# Reading a minibinder interface, one side chain at a time

The starting design is an 87-residue minibinder with four helices, set against a bacterial polymerase beta nucleotidyltransferase domain-containing protein. Most of its contacts fall on a helix near the end of the target chain.

Target sequence: MIKIPTDLIAKTVTPALEAREEIAGAYLFGSALELCRPDSDIDIGLVIDPLYGPPEEYYERIANSIANRLSRLNGHPFDVVPLNIMNSIFAFKVIRNGRLIYNVRPLIVSDFIEKISRQYAENYPRYREALKIIVGV

Starting binder: MKSKEERFEALKKVLIKAVKVFLEPGDDEAWEELYKELKKVVKEAQLSRIDKIEAIVDVEKELSPLKVKRHRIKDMLDELKELLESQ

The two are predicted to dock like this:
Amino acid sequence: MIKIPTDLIAKTVTPALEAREEIAGAYLFGSALELCRPDSDIDIGLVIDPLYGPPEEYYERIANSIANRLSRLNGHPFDVVPLNIMNSIFAFKVIRNGRLIYNVRPLIVSDFIEKISRQYAENYPRYREALKIIVGV
Amino acid sequence: MKSKEERFEALKKVLIKAVKVFLEPGDDEAWEELYKELKKVVKEAQLSRIDKIEAIVDVEKELSPLKVKRHRIKDMLDELKELLESQ
Repeated sequence: MIKIPTDLIAKTVTPALEAREEIAGAYLFGSALELCRPDSDIDIGLVIDPLYGPPEEYYERIANSIANRLSRLNGHPFDVVPLNIMNSIFAFKVIRNGRLIYNVRPLIVSDFIEKISRQYAENYPRYREALKIIVGV
Repeated sequence: MKSKEERFEALKKVLIKAVKVFLEPGDDEAWEELYKELKKVVKEAQLSRIDKIEAIVDVEKELSPLKVKRHRIKDMLDELKELLESQ
């Protein structure tokens, strides 16, 4: 088990993120937040400015473009996902538990956080009830 | 009562519907319809914990070709599997 310094991750990804004006911010999440295996993925969640892209394909294409600019960091591959098109339950977990490592458009990032938080508050109780029904508790 | 195979397929169908509602939250009516269908299908299915996990695995495979939604679907289905395993 090893700890990848968050500052090293941020320095490594920042040039790739800066290449795309559409990227307002980025979160580090997943196993790389703490002690992890030497081959664990480094998970990066992008906050993309919605004024640039309407369709889900556009968001995915931006995320893939960033991923293609990144080589492994000390053997760890990068996994880059656009948070804009994730469900509110998962996106909220990234925002709450992850680390904001890139934030060049803070108003857009703040608006995104507010949107996801509102959606989560509306959806989480319903989601939990559905899970309980499926499990049978 | 229907055959185990028919009950298993019914569970898979309602799970796929549930995932779609989770991904794109509907209005109150959509959630209420989902609850009614889930309660009916899960109660009538009388499937074991292992069978429910298998149905979830099958649903994950069936929905896996969705490009941009893969992380969203996987995390939801993993949470269900963990809840069933913790019983």

Binder leucines gather around target Leu131, Ile134 and Val135, while the binder's Phe22, Trp31 and Tyr35 cover the stretch around target Arg126 and Tyr127. Salt bridges supplement this largely hydrophobic core.

All structures and binding effects here are computed rather than measured. Each design makes one change to the working design, meaning the best so far, and is compared with it.

## Around the target's terminal helix

Problem: Binder Lys20, in helix 1, has no lasting contact with the target. Would skipping Lys20 to Gln mean missing a better binder?

Solution: No, predicted binding is about the same. Glutamine does not engage the target either, which probably explains the indifference. Lys20 stays.

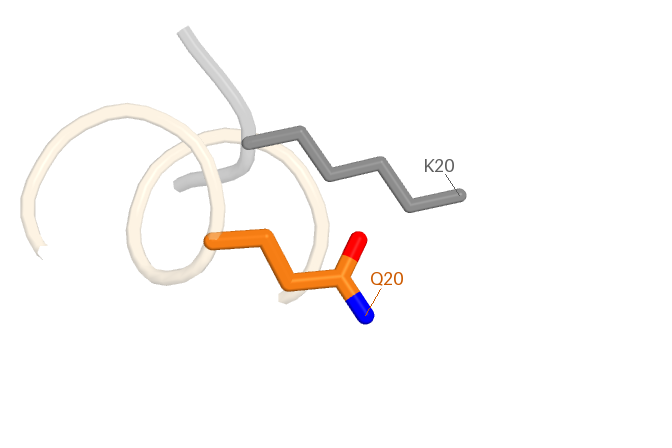
Lys20 to Gln, with the old side chain gray and the new one orange; target residues, blue in close-ups, are too distant to appear here. Only one of the repeated predictions is pictured each time, with dashes for its possible hydrogen bonds; the discussion ignores those that don't recur across predictions.

Problem: Binder Lys39, in helix 2, rests against target Ile133. What is the net effect of changing Lys39 to Arg?

Solution: A predicted gain in binding. Arginine keeps that contact and adds a salt bridge to target Glu129, perhaps because its longer, broader tip reaches the carboxylate more easily. Arg39 joins the working design.

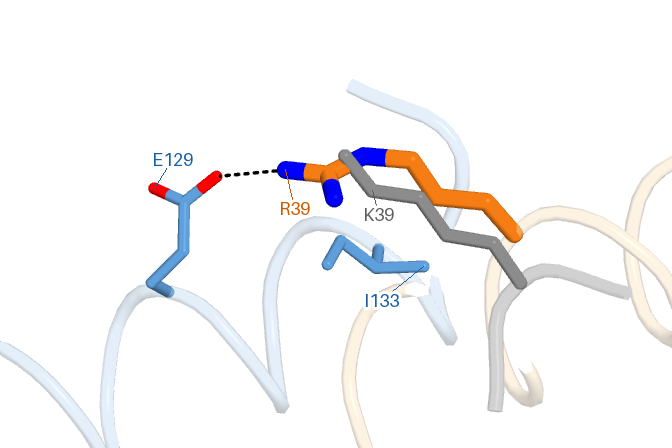
Lys39 to Arg, beside target Glu129 and Ile133.

Problem: Binder Leu84, in helix 4, touches target Val135. True or false: Leu84 to Arg would boost affinity.

Solution: False; predicted affinity falls sharply. The binder can no longer be placed reliably, so there are no new contacts to inspect. A charged group plausibly suits this hydrophobic spot poorly, and Leu84 stays.

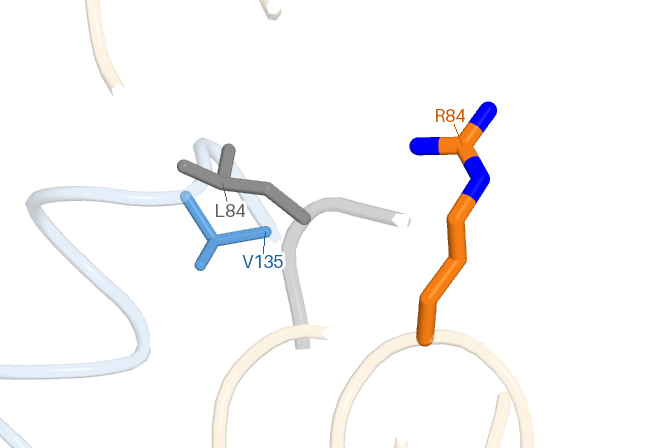
Leu84 to Arg, overlaid on the earlier design's pose near target Val135.

## Beside the target's Asn87 loop

Problem: Binder Pro25, in the loop after helix 1, leans on target Asn123. Does Pro25 to Glu reduce affinity?

Solution: No, modelled affinity increases, and Glu25 is carried forward. Glutamate lies against target Asn87, Ser88 and Asn123, hydrogen bonding to the last two, including the serine's backbone. Proline's side chain cannot make such bonds, a likely reason this polar patch prefers glutamate.

The neighbors adjust too. Binder Phe22 trades target Ala130 and Leu131 for Asn87 and Ile89, and the backbone of binder Gly26 hydrogen bonds to target Arg126.

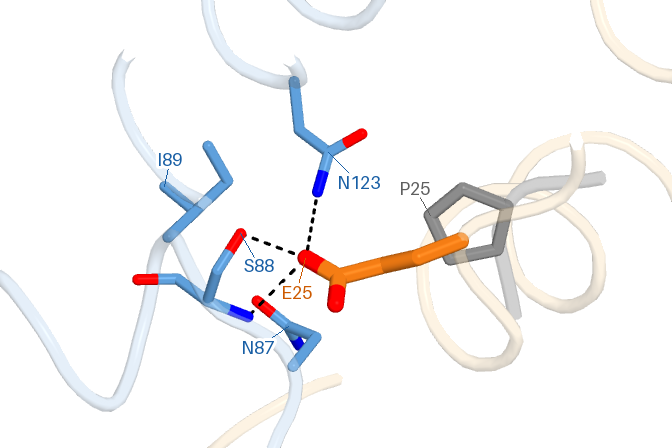
Pro25 to Glu, with target Asn87, Ser88, Ile89 and Asn123.

Problem: Binder Phe22, in helix 1, now sits among target Asn87, Ile89 and Tyr127. Suppose it changes to Tyr. Would this be a poorer binder?

Solution: No, it is predicted to be a better one, so Tyr22 is kept. The ring retains its partners, and the residue's backbone hydrogen bonds to target Asn87. Binder Trp31 reaches target Ala130 and binder Asp75 meets target Phe90, though the Gly26 bond is lost. The added hydroxyl has no evident bonding partner on the target, so the benefit may come from a small shift in seating.

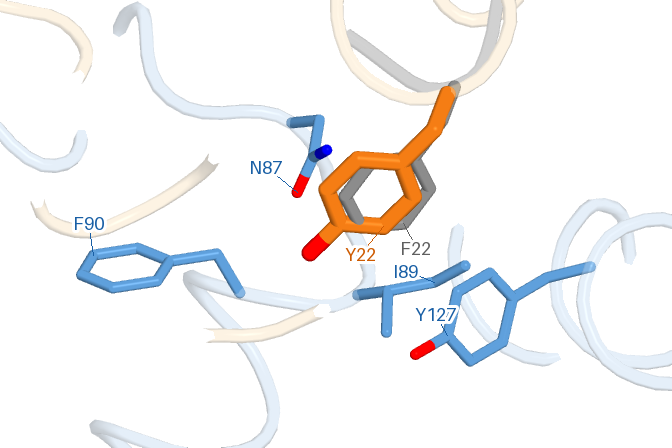
Phe22 to Tyr, among target Asn87, Ile89, Phe90 and Tyr127.

## Around target Arg126 and Tyr127

Problem: Binder Glu79, in helix 4, forms a salt bridge with target Lys93, hydrogen bonds to target Tyr127, and touches that ring and target Leu131. Is binding diminished by Glu79 to Phe?

Solution: No, computed binding is about level. Phenylalanine keeps the packing but gives up both polar links. Binder Glu25 regains packing against target Asn123, while binder Met76 leaves target Leu131. Extra hydrophobic surface may offset the lost bonds. Glu79 remains.

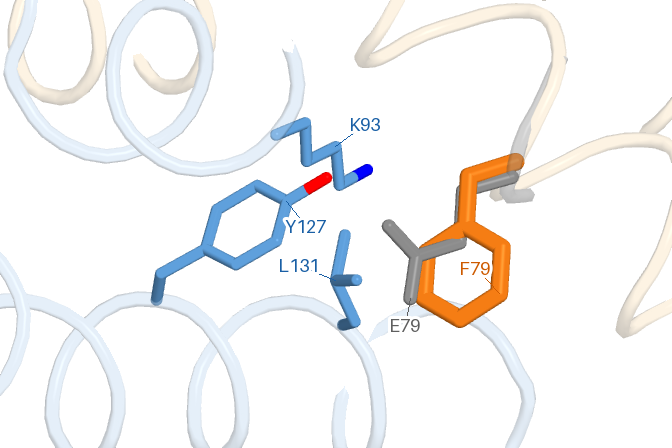
Glu79 to Phe, with target Lys93, Tyr127 and Leu131.

Problem: Binder Asp28, in helix 2, makes a salt bridge with target Arg126. Would leaving out Asp28 to Glu mean overlooking a better binder?

Solution: No, it is expected to bind about equally well. The longer side chain only grazes target Arg126, suggesting that this salt bridge contributes little. The working design keeps Asp28.

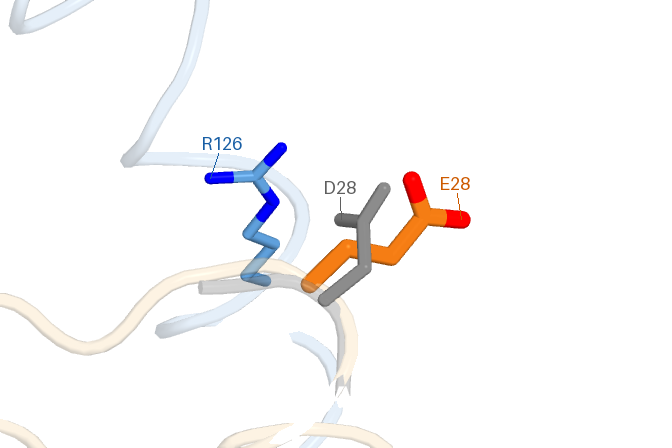
Asp28 to Glu, next to target Arg126.

Problem: Binder Tyr35, in helix 2, spans target Arg126, Glu129, Ala130 and Ile133, and hydrogen bonds to that arginine's backbone. What is the net effect of Tyr35 to Lys?

Solution: A predicted loss. Lysine gains a salt bridge to target Glu129 but lets go of target Arg126, and binder Tyr22 loses its backbone bond. Elsewhere, binder Gly26 bonds to target Arg126, and binder Glu79 and Leu83 engage target Arg128. These additions apparently cannot replace the tyrosine's broad ring and hydroxyl.

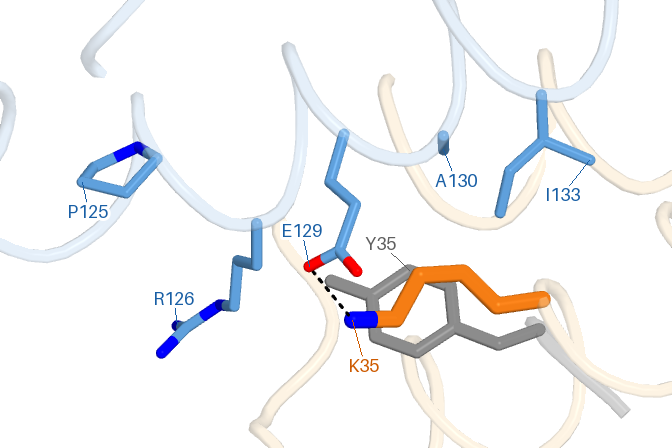
Tyr35 to Lys, along target Arg126, Glu129, Ala130 and Ile133.

Problem: Binder Tyr35 therefore still stretches from target Arg126 to Ile133. True or false: Tyr35 to Asn would raise affinity.

Solution: False; modelled affinity goes down. Asparagine touches target Glu129, Ala130 and Ile133 but misses Arg126, and binder Arg72 slips off target Phe90. Both replacements lose the packing and hydrogen bond at target Arg126, which points to that reach as tyrosine's advantage. Tyr35 stays.

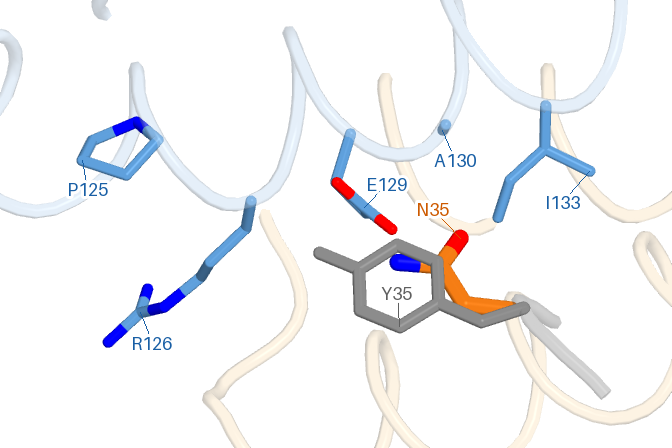
Tyr35 to Asn, facing target Arg126, Glu129, Ala130 and Ile133.

Problem: Binder Trp31, in helix 2, lies across target Arg126, Tyr127 and Ala130. Does Trp31 to Pro reduce affinity?

Solution: Yes, the predicted drop is large, and no dependable binding arrangement emerges. Proline removes a wide aromatic surface and lacks the backbone NH that helices use for hydrogen bonding. Either could be responsible, and Trp31 is retained.

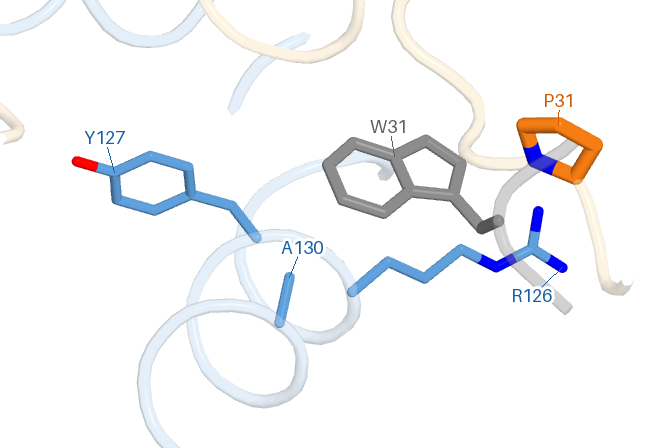
Trp31 to Pro, with target Arg126, Tyr127 and Ala130.

## Near target Leu131 and Ile134

Problem: Binder Leu80, in helix 4, nestles against target Leu131 and Ile134. Suppose Leu80 changes to Trp. Would the binder be poorer?

Solution: No, it is predicted to be about as good. Tryptophan keeps both contacts and hydrogen bonds to target Tyr127. However, binder Lys52 loses its bond to the backbone of target Val135, and binder Met76 parts from target Leu131. The site seems to accept a larger hydrophobic group without rewarding it, so Leu80 stays.

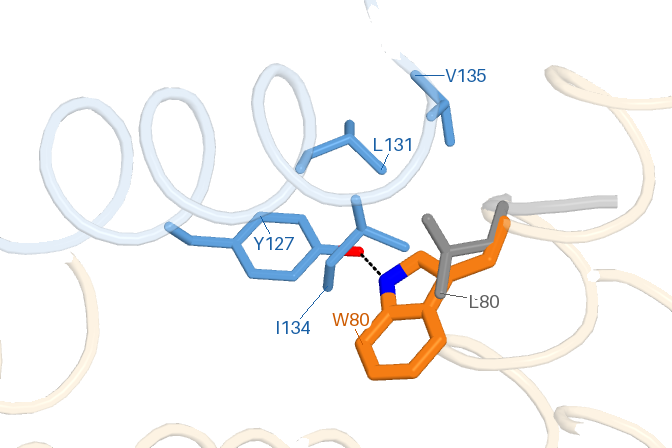
Leu80 to Trp, among target Tyr127, Leu131, Ile134 and Val135.

Problem: With binder Leu80 still against target Leu131 and Ile134, is binding diminished by Leu80 to Glu?

Solution: Yes, computed binding is greatly diminished, and the binder's placement becomes uncertain. Since bulky tryptophan is tolerated, the likely trouble is stripping water from a carboxylate to bury it among hydrocarbon side chains. The change is set aside.

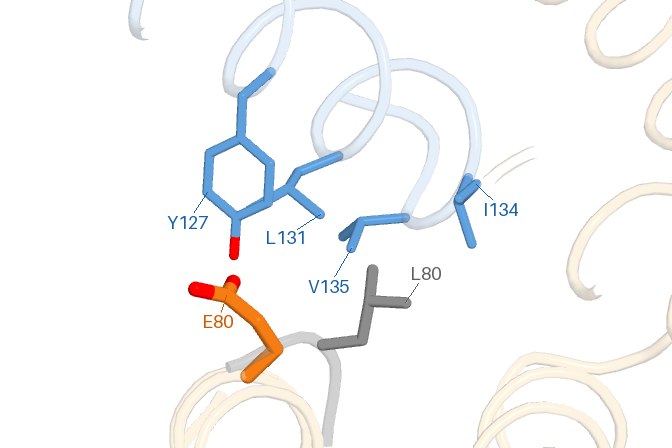
Leu80 to Glu, superimposed on the earlier design's pose with target Tyr127, Leu131, Ile134 and Val135.

Problem: Binder Ala18, in helix 1, makes no consistent contact with the target. Would passing over Ala18 to Pro mean missing a better binder?

Solution: No, predicted binding declines steeply, leaving no trustworthy model of the complex. Direct contacts do not explain this. Proline probably disturbs the helix that presents binder Leu15 and Tyr22 to the target, and Ala18 remains.

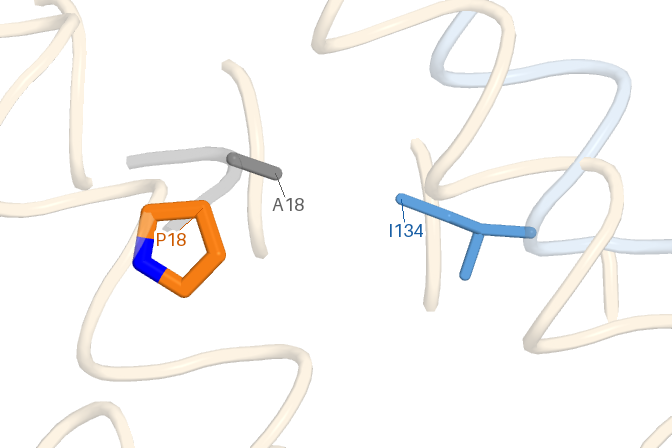
Ala18 to Pro, placed on the earlier design's pose with target Ile134.

## Between the target's loop and terminal helix

Problem: Binder Arg72, in helix 4, contacts target Met86 and Phe90 and hydrogen bonds to the backbone of target Ile85. What is the net effect of Arg72 to Gln?

Solution: A large predicted gain, and Gln72 enters the working design. Glutamine preserves the packing and instead hydrogen bonds to target Asn87, through both that residue's backbone and its side chain. Binder His71 also settles against target Phe29. A shorter, neutral amide that can both donate and accept hydrogen bonds seems to fit this loop more closely.

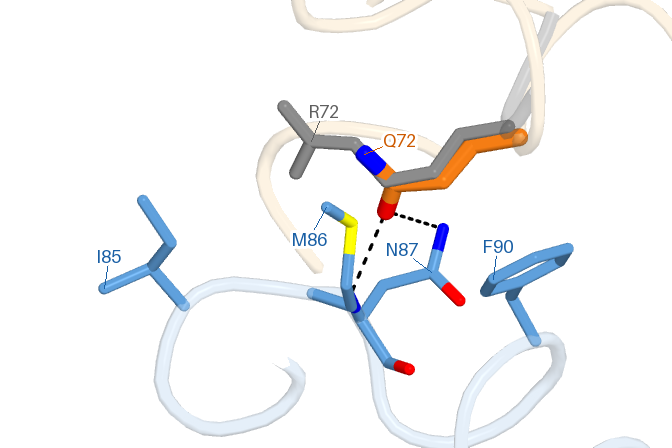
Arg72 to Gln, beside target Ile85, Met86, Asn87 and Phe90.

Problem: Binder Leu80 continues to touch target Leu131 and Ile134. True or false: Leu80 to His would boost affinity.

Solution: False; expected affinity is far lower. Histidine holds target Leu131 but loses Ile134. Binder Lys52 and Gln72 also give up hydrogen bonds to target Val135 and the Asn87 side chain, respectively, and binder Asp75 loses packing against target Lys93. Taken with tryptophan and glutamate, this suggests that the position needs hydrophobic character, which a polar ring supplies poorly. Leu80 stays.

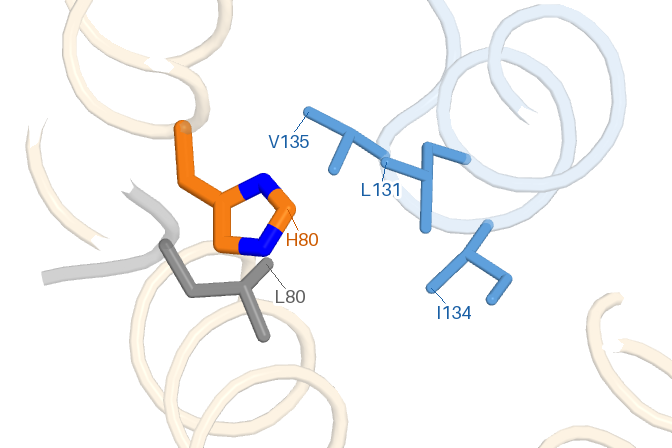
Leu80 to His, near target Leu131, Ile134 and Val135.

Problem: Binder Tyr22 touches target Asn87, Ile89 and Tyr127, with its backbone bonded to the asparagine. Does Tyr22 to Arg reduce affinity?

Solution: Yes, modelled affinity decreases. Arginine stays against target Ile89 and Tyr127 and hydrogen bonds to the latter, but it loses target Asn87 and brings a positive charge near target Lys93. Binder Val68 picks up target Met86, while binder Arg70 loses a salt bridge to target Asp41 and binder Met76 leaves target Leu131. Repulsion and the missing ring are both plausible causes. Tyr22 is retained.

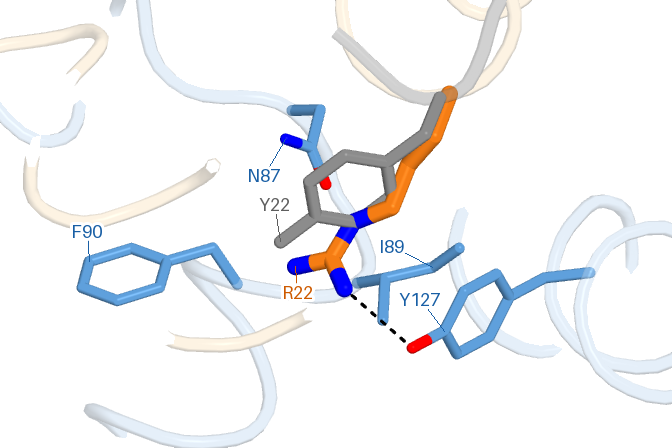
Tyr22 to Arg, with target Asn87, Ile89, Phe90 and Tyr127.

## The whole interface

The best design combines Lys39 to Arg, Pro25 to Glu, Phe22 to Tyr and Arg72 to Gln. It is predicted to bind far better than the start, and its interface is modelled with confidence.

Final binder: MKSKEERFEALKKVLIKAVKVYLEEGDDEAWEELYKELRKVVKEAQLSRIDKIEAIVDVEKELSPLKVKRHQIKDMLDELKELLESQ

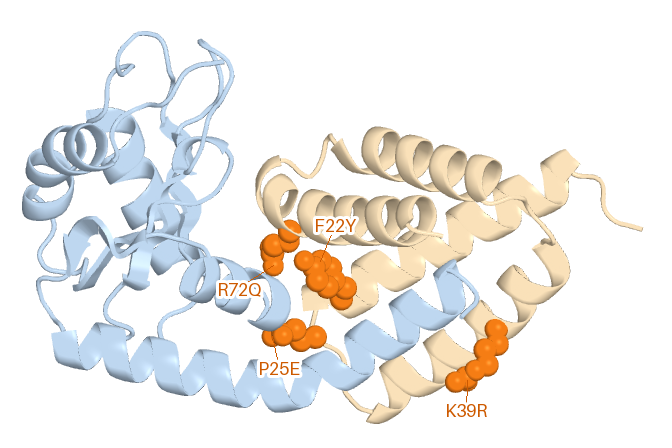
The final complex, with the target pale blue, the binder pale orange and the side chains that differ from the start as orange spheres.

The predictions favor a hydrophobic grip on the target's terminal helix. On the binder, that means leucine at 84, leucine or tryptophan at 80, and the broad rings of Trp31 and Tyr35, with the tyrosine reaching the backbone of target Arg126. Alongside them, arginine at 39 can pair with target Glu129.

Around target Asn87, they favor an aromatic residue at binder position 22, preferably tyrosine, and well-placed hydrogen bonding groups: glutamate at 25 and, above all, glutamine at 72. Binder positions 20, 28 and 79 look more forgiving, although each has been tested with only one alternative.

What the predictions disfavor is a charged or strongly polar group at binder position 80, arginine at 84 or 22, lysine or asparagine at 35, and proline inside the helices, even where the replaced residue has no steady hold on the target.